The chemical problem at this site was how to cover a patch of exposed hydrophobic side chains and pair with a strand's backbone while accommodating the acidic, basic and amide groups around them. The target was a MobA-like NTP transferase domain-containing protein from Lachnospiraceae, and the binder was a helical, 64-residue minibinder. All structures and binding outcomes here were computed predictions, not experimental measurements.

Target sequence: MKIRIIYMAGGNSRRFGANKLMEPLNGRFLYRHLLDRLIRICSRHVQWDLNVVTQYPEIKEDLQEEPVTVRFCSESRLGASWSVKAGMEELTDEEACAFFAADQPFFREESAEGFLMEMEKQKPRTGCVVYEDHPGNPVWFDRSCFEELRQLQGDQGGRKVLKKYQEEAAFYPVREARELEDIDYPADMP

Starting binder: SDASWAFLVQIFYELRKLGFQFDGFMTGREAIEALKDKKRREDVAERLGMSPDEFAEALEEIRR

Computed backbone of the complex, before any changes:
């Protein structure tokens, strides 16, 4: 199945004038933790195409030698809908897309690959991960959703489309709450 | 709606705890279909602390 994987590394995540995604965590940039797992996954799945959406020149430069398509989007500063549309540029015959959040460094490789394989097998209209009764990223959309995703505005993200098709949404459980933890800056970081 | 989405995710979680899963992972429609079984519906309503009437009303809201 031809799938576009869209890594959302371009939102307004800056902390006091700094890009939080370029902060070190355990010796690597925050955004590289989950991204490096996705790079490994995609090396095993020839029809899965990894695209990174970012407004940050430093992330674009950091990825120059990586096997990913970088979609530079300065409009990401204006709202999540712009990042979604940038991630969907040049879609042709992809049957689905999935959105991952760059600020979830603890999302496990097994969970990412398992989610994508299960969505590919079940072919739901929409899907997301859950921990207990808490839904989160990544999220999945088949090609029937692509026009609605392109029509998002402002700070609207894929969740609006997911909720619209809630009866068709597939729920993929993950084992630990930490997998869905996002890293927020400001001062509550060590 | 946000309320019906939250309720659907809660139903999914309660059905999982009761061991009611289909091959692979459950969709929202499959969760609603699983609740056609009276005992399963009663068990989930009890675990959510809801009366039968409250539960039935919430289910109708998911269906629009």
């Amino acid at each position: 199945m031809k799938i576009r994987i869209i890594y959302m590394a371009g939102g307004n995540s800056r902390r006091f004038g700094a890009n939080k995604l370029m902060e070190p965590l355990n010796g690597r940039f925050l955004y590289r933790h989950l991204l490096d797992r996705l790079i490994r996954i995609c090396s095993r799945h020839v029809q899965w195409d990894l695209n990174v959406v970012t407004q940050y020149p430093e992330i674009k430069e950091d990825l120059q030698e990586e096997p990913v398509t970088v979609r530079f989007c300065s409009e990401s500063r204006l709202g999540a809908s712009w990042s979604v549309k940038a991630g969907m540029e040049e879609l042709t015959d992809e049957e689905a897309c999935a959105f991952f959040a760059a600020d979830q460094p603890f999302f496990r490789e097994e969970s990412a690959e398992g989610f994508l394989m299960e969505m590919e097998k079940q072919k739901p209209r929409t899907g997301c991960v859950v921990y207990e009764d808490h839904p989160g990223n990544p999220v999945w959309f088949d090609r029937s959703c692509f026009e609605e995703l392109r029509q998002l505005q402002g700070d609207q993200g894929g969740r609006k489309v997911l909720k619209k098709y809630q009866e068709e949404a597939a729920f993929y459980p993950v084992r630990e709450a930490r997998e869905l933890e996002d890293i927020d800056y400001p001062a509550d970081m060590p | 709606s946000d309320a019906s989405w939250a309720f659907l995710v809660q139903i999914f979680y309660e059905l999982r705890k009761l061991g009611f899963q289909f091959d692979g992972f459950m969709t929202g429609r499959e969760a609603i279909e699983a609740l056609k079984d009276k005992k399963r519906r009663e068990d989930v309503a009890e675990r959510l602390g809801m009366s039968p009437d409250e539960f039935a009303e919430a289910l109708e809201e998911i269906r629009r």

Each candidate was made from the best design so far, called the parent, and compared with it. Residues numbered above 100 belong to the target, and all others mentioned belong to the binder.

## Candidate 1: positions 8 and 10

Leu8 to Glu changed a binder residue lying against the target's Gln166 and Phe171, and Gln10 to Leu changed one that grazed Asp133. Predicted binding was far weaker, and the parent stayed. No reliable bound arrangement emerged, but burying a carboxylate against an aromatic ring was a plausible cost.

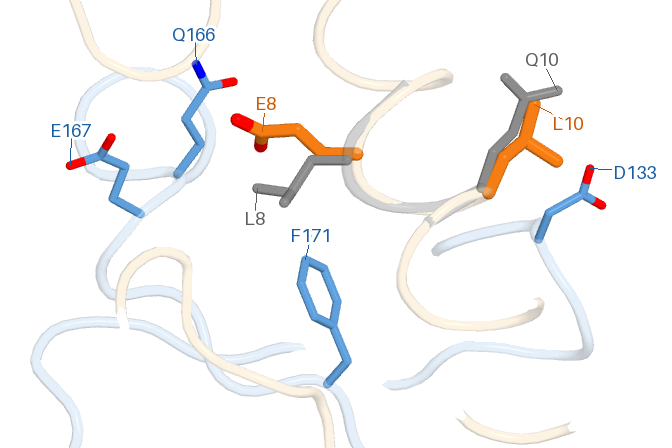
Leu8 to Glu and Gln10 to Leu, overlaid on the parent's pose near Asp133, Gln166 and Phe171, with old side chains gray, new ones orange and target residues blue. Throughout, dashed lines are the polar contacts of just the one model drawn; the text goes by what most predictions agree on, which may be fewer bonds.

## Candidate 2: positions 8, 16, 29 and 62

Leu8 to Glu came with Arg16 to His, Arg29 to Glu and Ile62 to Met. Arg16 had rested on Pro173, Arg29 had shared a backbone hydrogen bond with Glu167, and Ile62 had brushed Gln166 and Glu167. The candidate badly underperformed in silico and could not be placed with confidence. The recurring Glu8 was a suspect, though Glu29 might also have repelled Glu167.

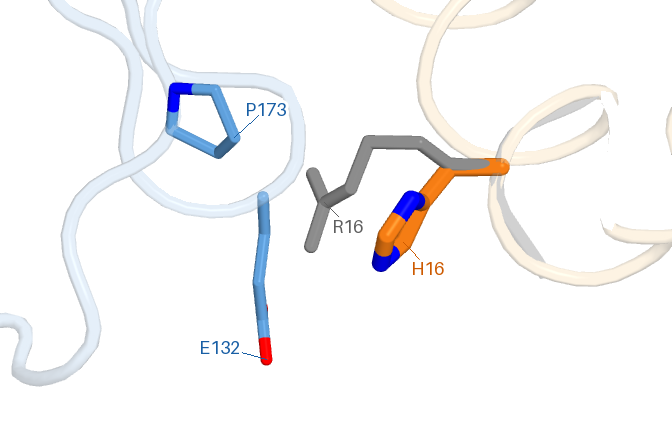
Arg16 to His, overlaid on the parent's pose near the target's Glu132 and Pro173.

## Candidate 3: positions 2 and 32

Asp2 to Val replaced the salt-bridge partner of Lys163, while Ile32 to Phe enlarged a side chain touching Glu167. Predicted affinity fell sharply, leaving no trustworthy model of the complex. The missing charge pair, crowding by the ring, or both could have been responsible.

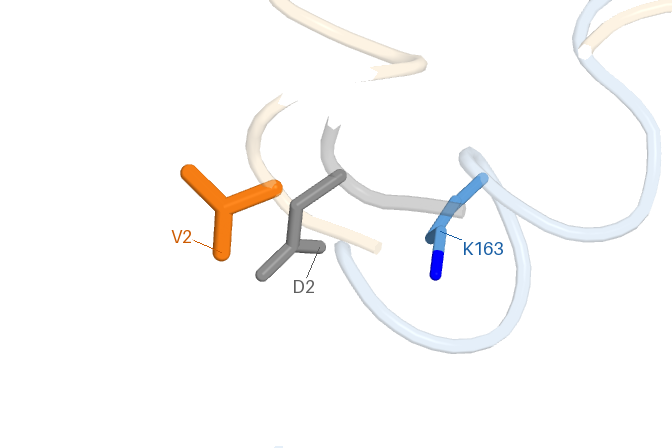
Asp2 to Val beside the target's Lys163.

## Candidate 4: positions 12, 24, 25 and 29

The mutations were Phe12 to Met, Gly24 to Leu, Phe25 to Trp and Arg29 to Gln. Phe12 had covered Val130 and Phe171, Phe25 and marginally Gly24 had met Glu118, and Arg29 had bonded to the Glu167 backbone. This set was far inferior by the score, and its placement was uncertain. Losing an aromatic contact or overloading the loop might explain it.

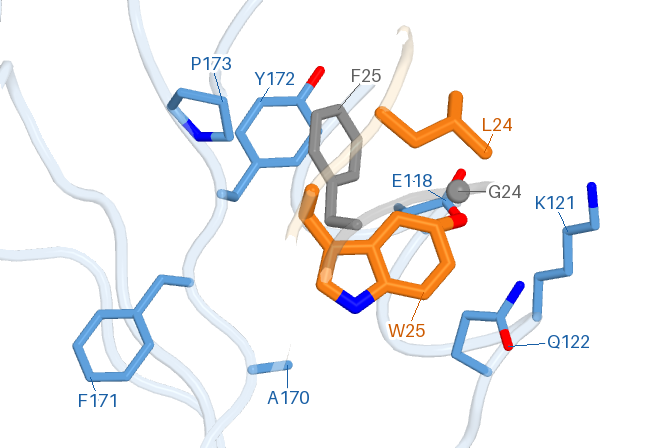
Phe25 to Trp and Gly24 to Leu near the target's Glu118, Gln122 and Tyr172.

## Candidate 5: position 33

Glu33 to Asp shortened a second-helix residue with no lasting target contact. Predicted binding was essentially unchanged, so the parent was retained. Asp33 also stayed out of the interface, and a new contact between Phe25 and Met119 brought no evident benefit.

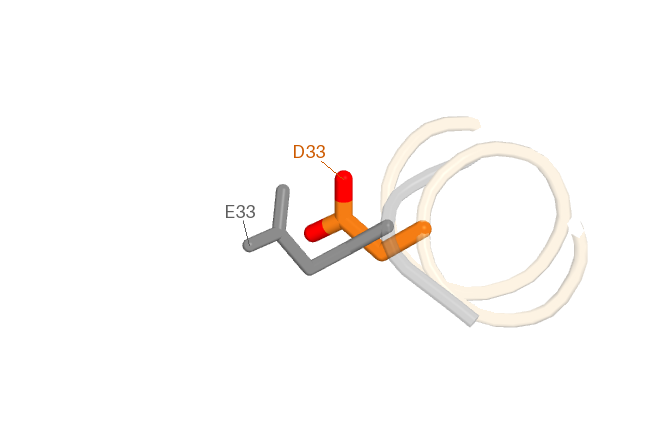
Glu33 to Asp, with no target residue near enough to show.

## Candidate 6: position 9

Val9 to Leu lengthened a first-helix side chain seated against Asp133, Pro135 and Phe171. Predicted affinity rose, and this became the parent. Leu9 kept the same partners, while Gln10 settled against Asp133, Tyr13 hydrogen-bonded to Glu132, and Phe25 reached Met119. The extra carbon probably filled the hydrophobic patch more completely.

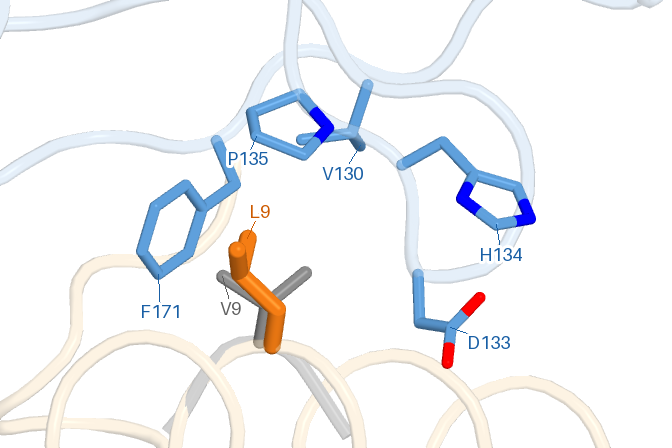
Val9 to Leu among the target's Val130, Asp133, Pro135 and Phe171.

## Candidate 7: position 5

Trp5 to Phe reduced a first-helix ring surrounded by Cys128, Pro135, Leu162, Lys163, Gln166, Ala169 and Phe171. The mutation was predicted to strengthen binding and was carried forward.

Phe5 gave up Cys128 and Ala169 but kept the rest, along with a backbone hydrogen bond to Gln166. Ile62 gained contact with Glu167, whereas Phe12 left Pro173, Phe25 left Met119, and Gly28 lost its backbone bond to Glu167. These contacts did not explain the gain; perhaps the smaller ring fitted with less strain.

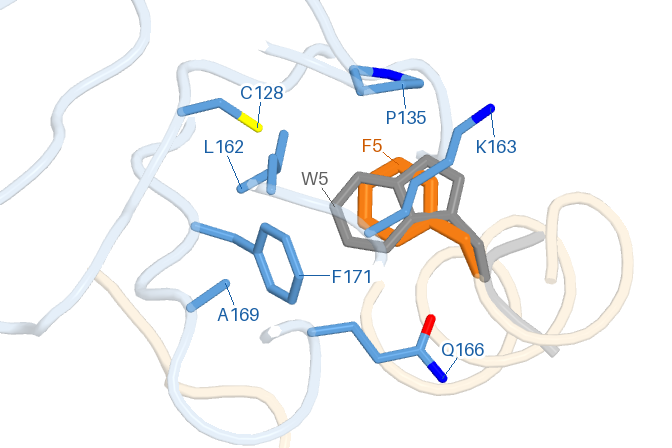
Trp5 to Phe among the target's Pro135, Leu162, Lys163, Gln166 and Phe171.

## Candidate 8: positions 13 and 38

Tyr13 to Ala was paired with Lys38 to Pro. The tyrosine had lain against Glu132 and Asp133, hydrogen-bonding to the former, while Lys38 in the third helix had no steady partner. The pair outperformed the parent in silico, and both were kept.

Ala13 still touched both acidic residues. Phe25 gained Met119 and Pro124, Gly28 recovered its bond to Glu167, and Thr27 lost Ala170. The tyrosine's hydrogen bond appeared dispensable, but the benefit could have come from reduced bulk or from proline stiffening the binder.

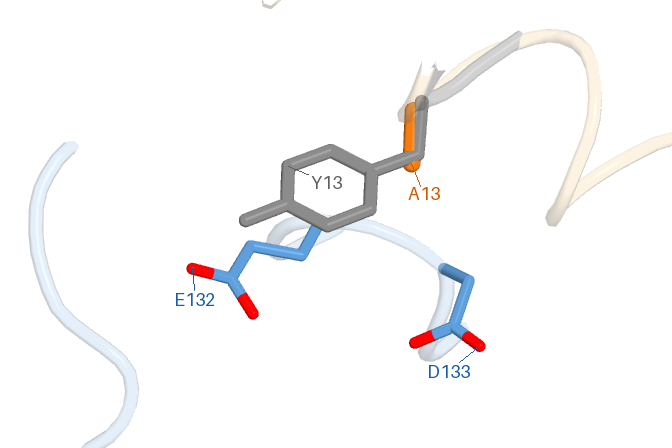
Tyr13 to Ala beside the target's Glu132 and Asp133.

## Candidate 9: position 32

Ile32 to Leu moved the branch point of a second-helix side chain resting on Glu167. Predicted binding was weaker, so the parent stood. Leu32 still met Glu167, but Phe25 lost Pro124, suggesting a small shift in the neighboring loop.

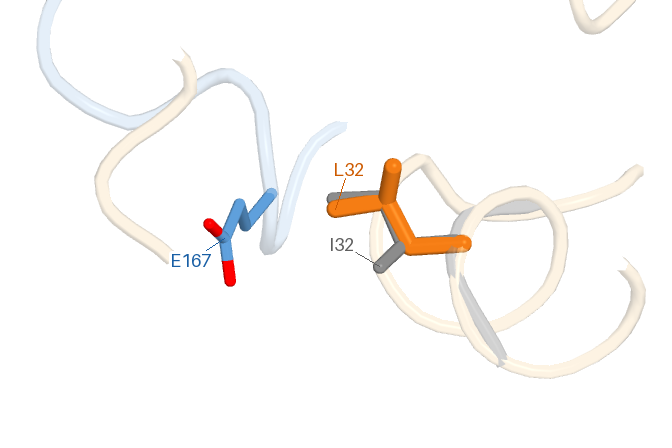
Ile32 to Leu next to the target's Glu167.

## Candidate 10: position 23

Asp23 to Ala altered a loop residue whose backbone hydrogen-bonded to Gln122. Predicted affinity fell, and the mutation was dropped. Ala23 only skimmed Glu118 and Gln122, and Phe25 again lost Pro124. Aspartate may have helped shape the loop, as it often does in turns.

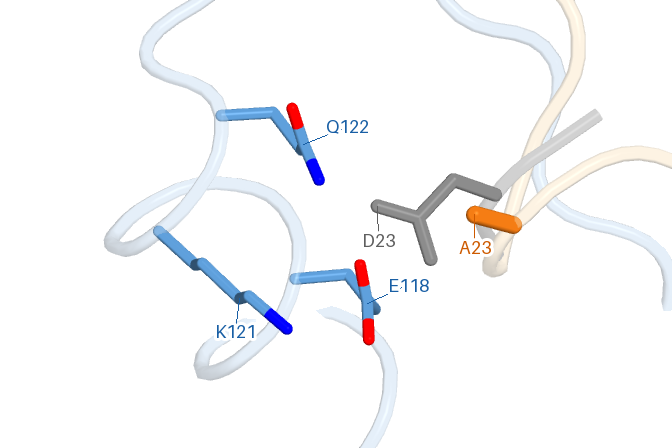
Asp23 to Ala near the target's Glu118, Lys121 and Gln122.

## Candidate 11: positions 12, 25, 26 and 27

This candidate combined Phe12 to Thr, Phe25 to Arg, Met26 to Phe and Thr27 to Lys. Phe12 had covered Val130 and Phe171, and Phe25 had spanned Glu118, Met119, Gln122, Pro124, Ala170 and Tyr172. Met26 had paired with the Phe171 backbone, and Thr27 had touched Ala169. The result was far inferior by the score.

Thr12 retained only Phe171, Arg25 only Glu118 and Gln122, and Lys27 made glancing contacts. Phe26 preserved the backbone pairing, but Gly28 lost its bond to Glu167. Reduced nonpolar coverage was the likely cause.

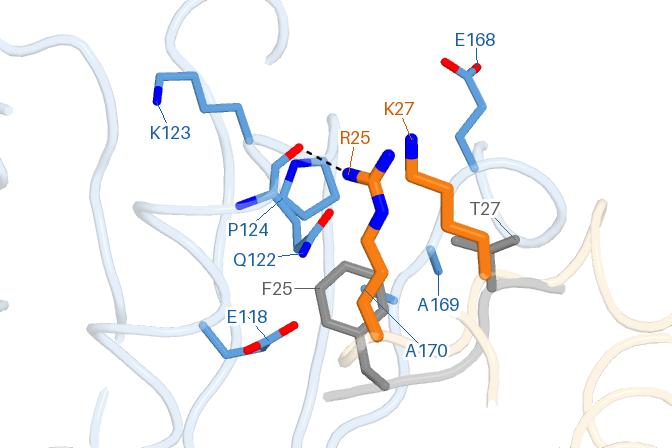
Phe25 to Arg and Thr27 to Lys near the target's Glu118, Gln122, Ala169 and Ala170.

## Candidate 12: positions 25, 31, 32 and 64

Phe25 to Val trimmed that same broadly contacting loop residue, alongside Ala31 to Ile, Ile32 to Leu and Arg64 to Gln. Ile32 had leaned on Glu167, while Ala31 and Arg64 had no persistent contacts. Predicted binding was stronger, and all four entered the parent.

Val25 held Glu118, Ala170 and Tyr172, Leu32 kept Glu167, and Ile31 now reached Phe171. Leu9 also gained Val130, and Thr27 regained Ala170. Extra coverage of Phe171 was an attractive explanation, though no candidate isolated it. Leu32 had been unfavorable alone, so it was either outweighed or better suited to its new neighbors.

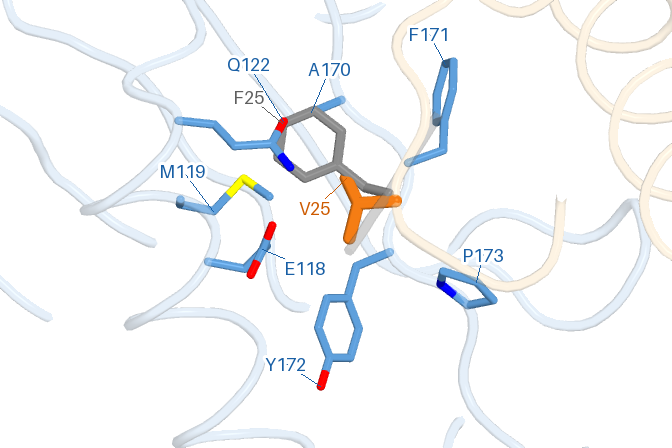
Phe25 to Val near the target's Glu118, Ala170 and Tyr172.

## Candidate 13: position 63

Arg63 to Gln neutralized a fourth-helix residue in faint contact with Glu167. Predicted affinity held about level, and the parent remained. Gln63 was equally peripheral, suggesting that the charge contributed little.

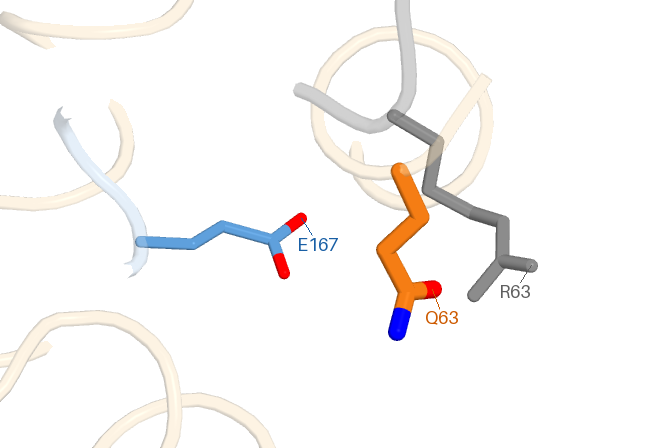
Arg63 to Gln near the target's Glu167.

## Candidate 14: positions 5, 14, 30 and 53

Phe5 to Trp restored the larger ring amid Pro135, Leu162, Lys163, Gln166 and Phe171. Glu14 to Leu, Glu30 to Gln and Asp53 to Glu changed residues outside the interface. The candidate underperformed in silico and was set aside.

Trp5 again reached Cys128 and Ala169, and Ile62 gained a backbone hydrogen bond to Gln166, but Leu9 lost Val130. This agreed with the earlier preference for phenylalanine, although the other mutations could have contributed.

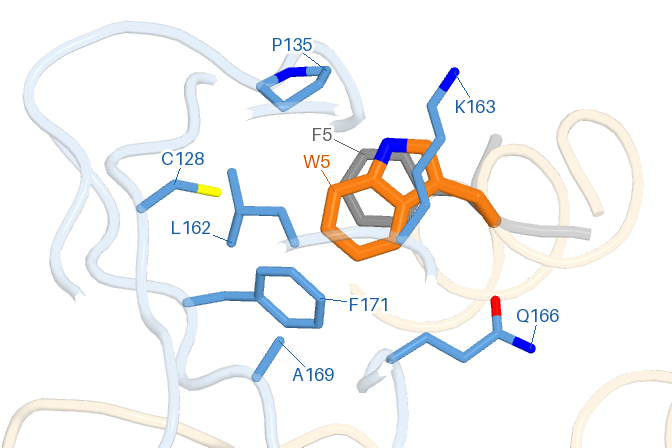
Phe5 to Trp among the target's Cys128, Pro135, Leu162, Ala169 and Phe171.

## Candidate 15: positions 5, 9, 26 and 27

Phe5 to Met and Leu9 to Arg changed residues covering Pro135 and Phe171. Met26 to Tyr and Thr27 to Asp changed the loop running along Ala169, Ala170 and Phe171. Together they were predicted to weaken binding greatly, and no dependable complex was obtained. A charge at position 9 seemed especially ill suited to the nonpolar patch, but its effect could not be separated.

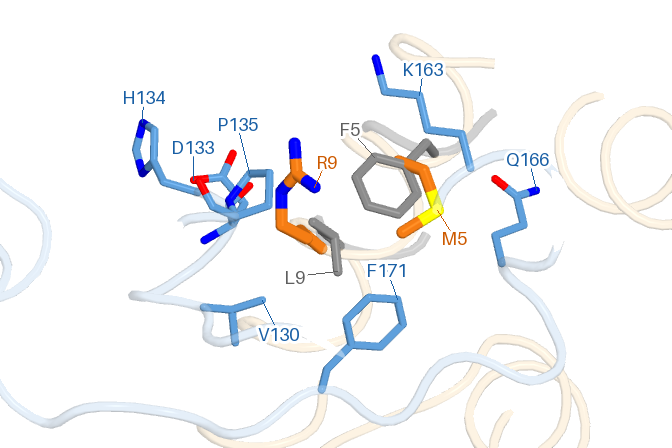
Phe5 to Met and Leu9 to Arg, overlaid on the parent's pose near the target's Val130, Pro135 and Phe171.

## Candidate 16: positions 2, 8, 16 and 31

Asp2 to Asn accompanied Leu8 to Phe, Arg16 to Tyr and Ile31 to Tyr. Asp2 had paired with Lys163, Leu8 had touched Gln166 and Phe171, Arg16 had met Pro173, and Ile31 had met Phe171. Predicted affinity fell steeply.

Asn2 offered a hydrogen bond in place of the salt bridge. The new rings kept the old partners, with Phe8 adding Glu167, but Phe5 lost its bond to Gln166, Leu9 lost Val130, and Thr27 lost Ala170. Added bulk may have propped the interface apart, compounding the lost charge pair.

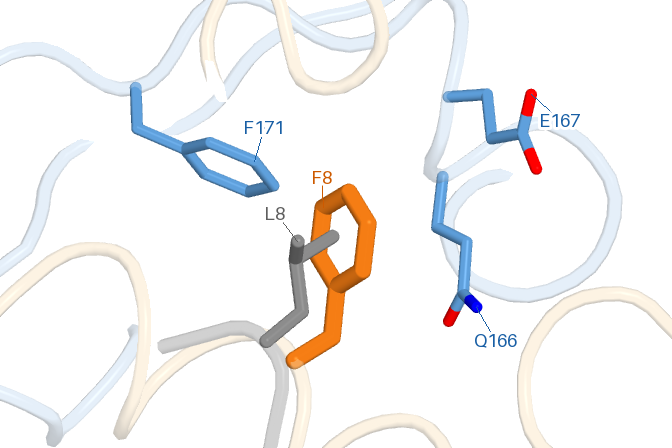
Leu8 to Phe beside the target's Gln166, Glu167 and Phe171.

## Candidate 17: positions 4 and 31

Ser4 to His replaced a hydrogen-bond partner of Gln166, and Ile31 to Leu reshaped a contact with Phe171. Predicted binding was weaker, and neither was kept. His4 scarcely reached Gln166, Leu31 still touched Phe171, and Val25 gained Met119. The missing hydrogen bond was a likely cost, though branching at position 31 might also have mattered.

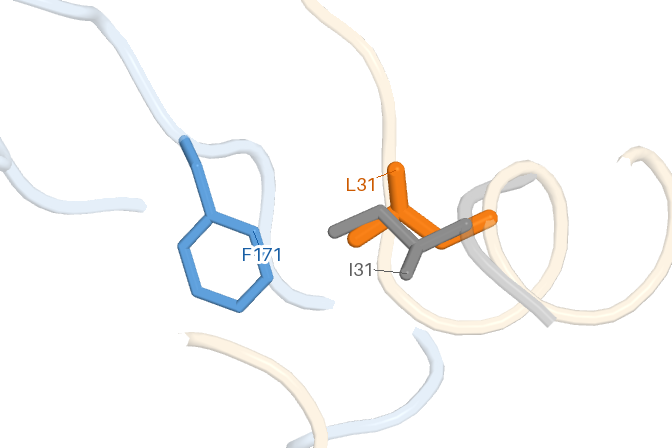
Ile31 to Leu against the target's Phe171.

## What the predictions favored

Candidate 12 was the best overall, with a confidently modelled interface and far stronger predicted binding than the start. It carried Trp5 to Phe, Val9 to Leu, Tyr13 to Ala, Phe25 to Val, Ala31 to Ile, Ile32 to Leu, Lys38 to Pro and Arg64 to Gln.

Final binder: SDASFAFLLQIFAELRKLGFQFDGVMTGREILEALKDPKRREDVAERLGMSPDEFAEALEEIRQ

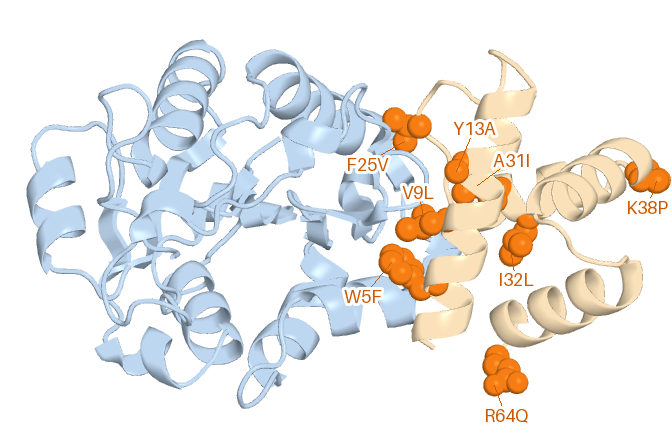
The final complex, with the target pale blue, the binder pale orange and side chains that differ from the start as orange spheres.

The predictions favored a closely fitted nonpolar surface around the target's Phe171, extending to Val130 and Pro135. The binder supplied it through Phe5, Leu8, Leu9, Phe12 and Ile31. The cleanest evidence supported phenylalanine over tryptophan at position 5 and leucine over valine at position 9. Smaller residues sufficed at positions 13 and 25, at least alongside their companion mutations.

Around that core, the favored design kept the Asp2 salt bridge to Lys163, the Ser4 hydrogen bond to Gln166, and Asp23 in the loop. Backbone hydrogen bonds tied Met26 to Phe171, Gly28 to Glu167 and Ala169, and Arg29 to Glu167.

The predictions disfavored combinations that put charge at position 8 or 9, made positions 12 and 25 polar, removed the polar contacts at position 2 or 4, or placed aromatic rings at positions 8, 31 or 32. Those warnings came from grouped mutations, so they were less certain for any single residue.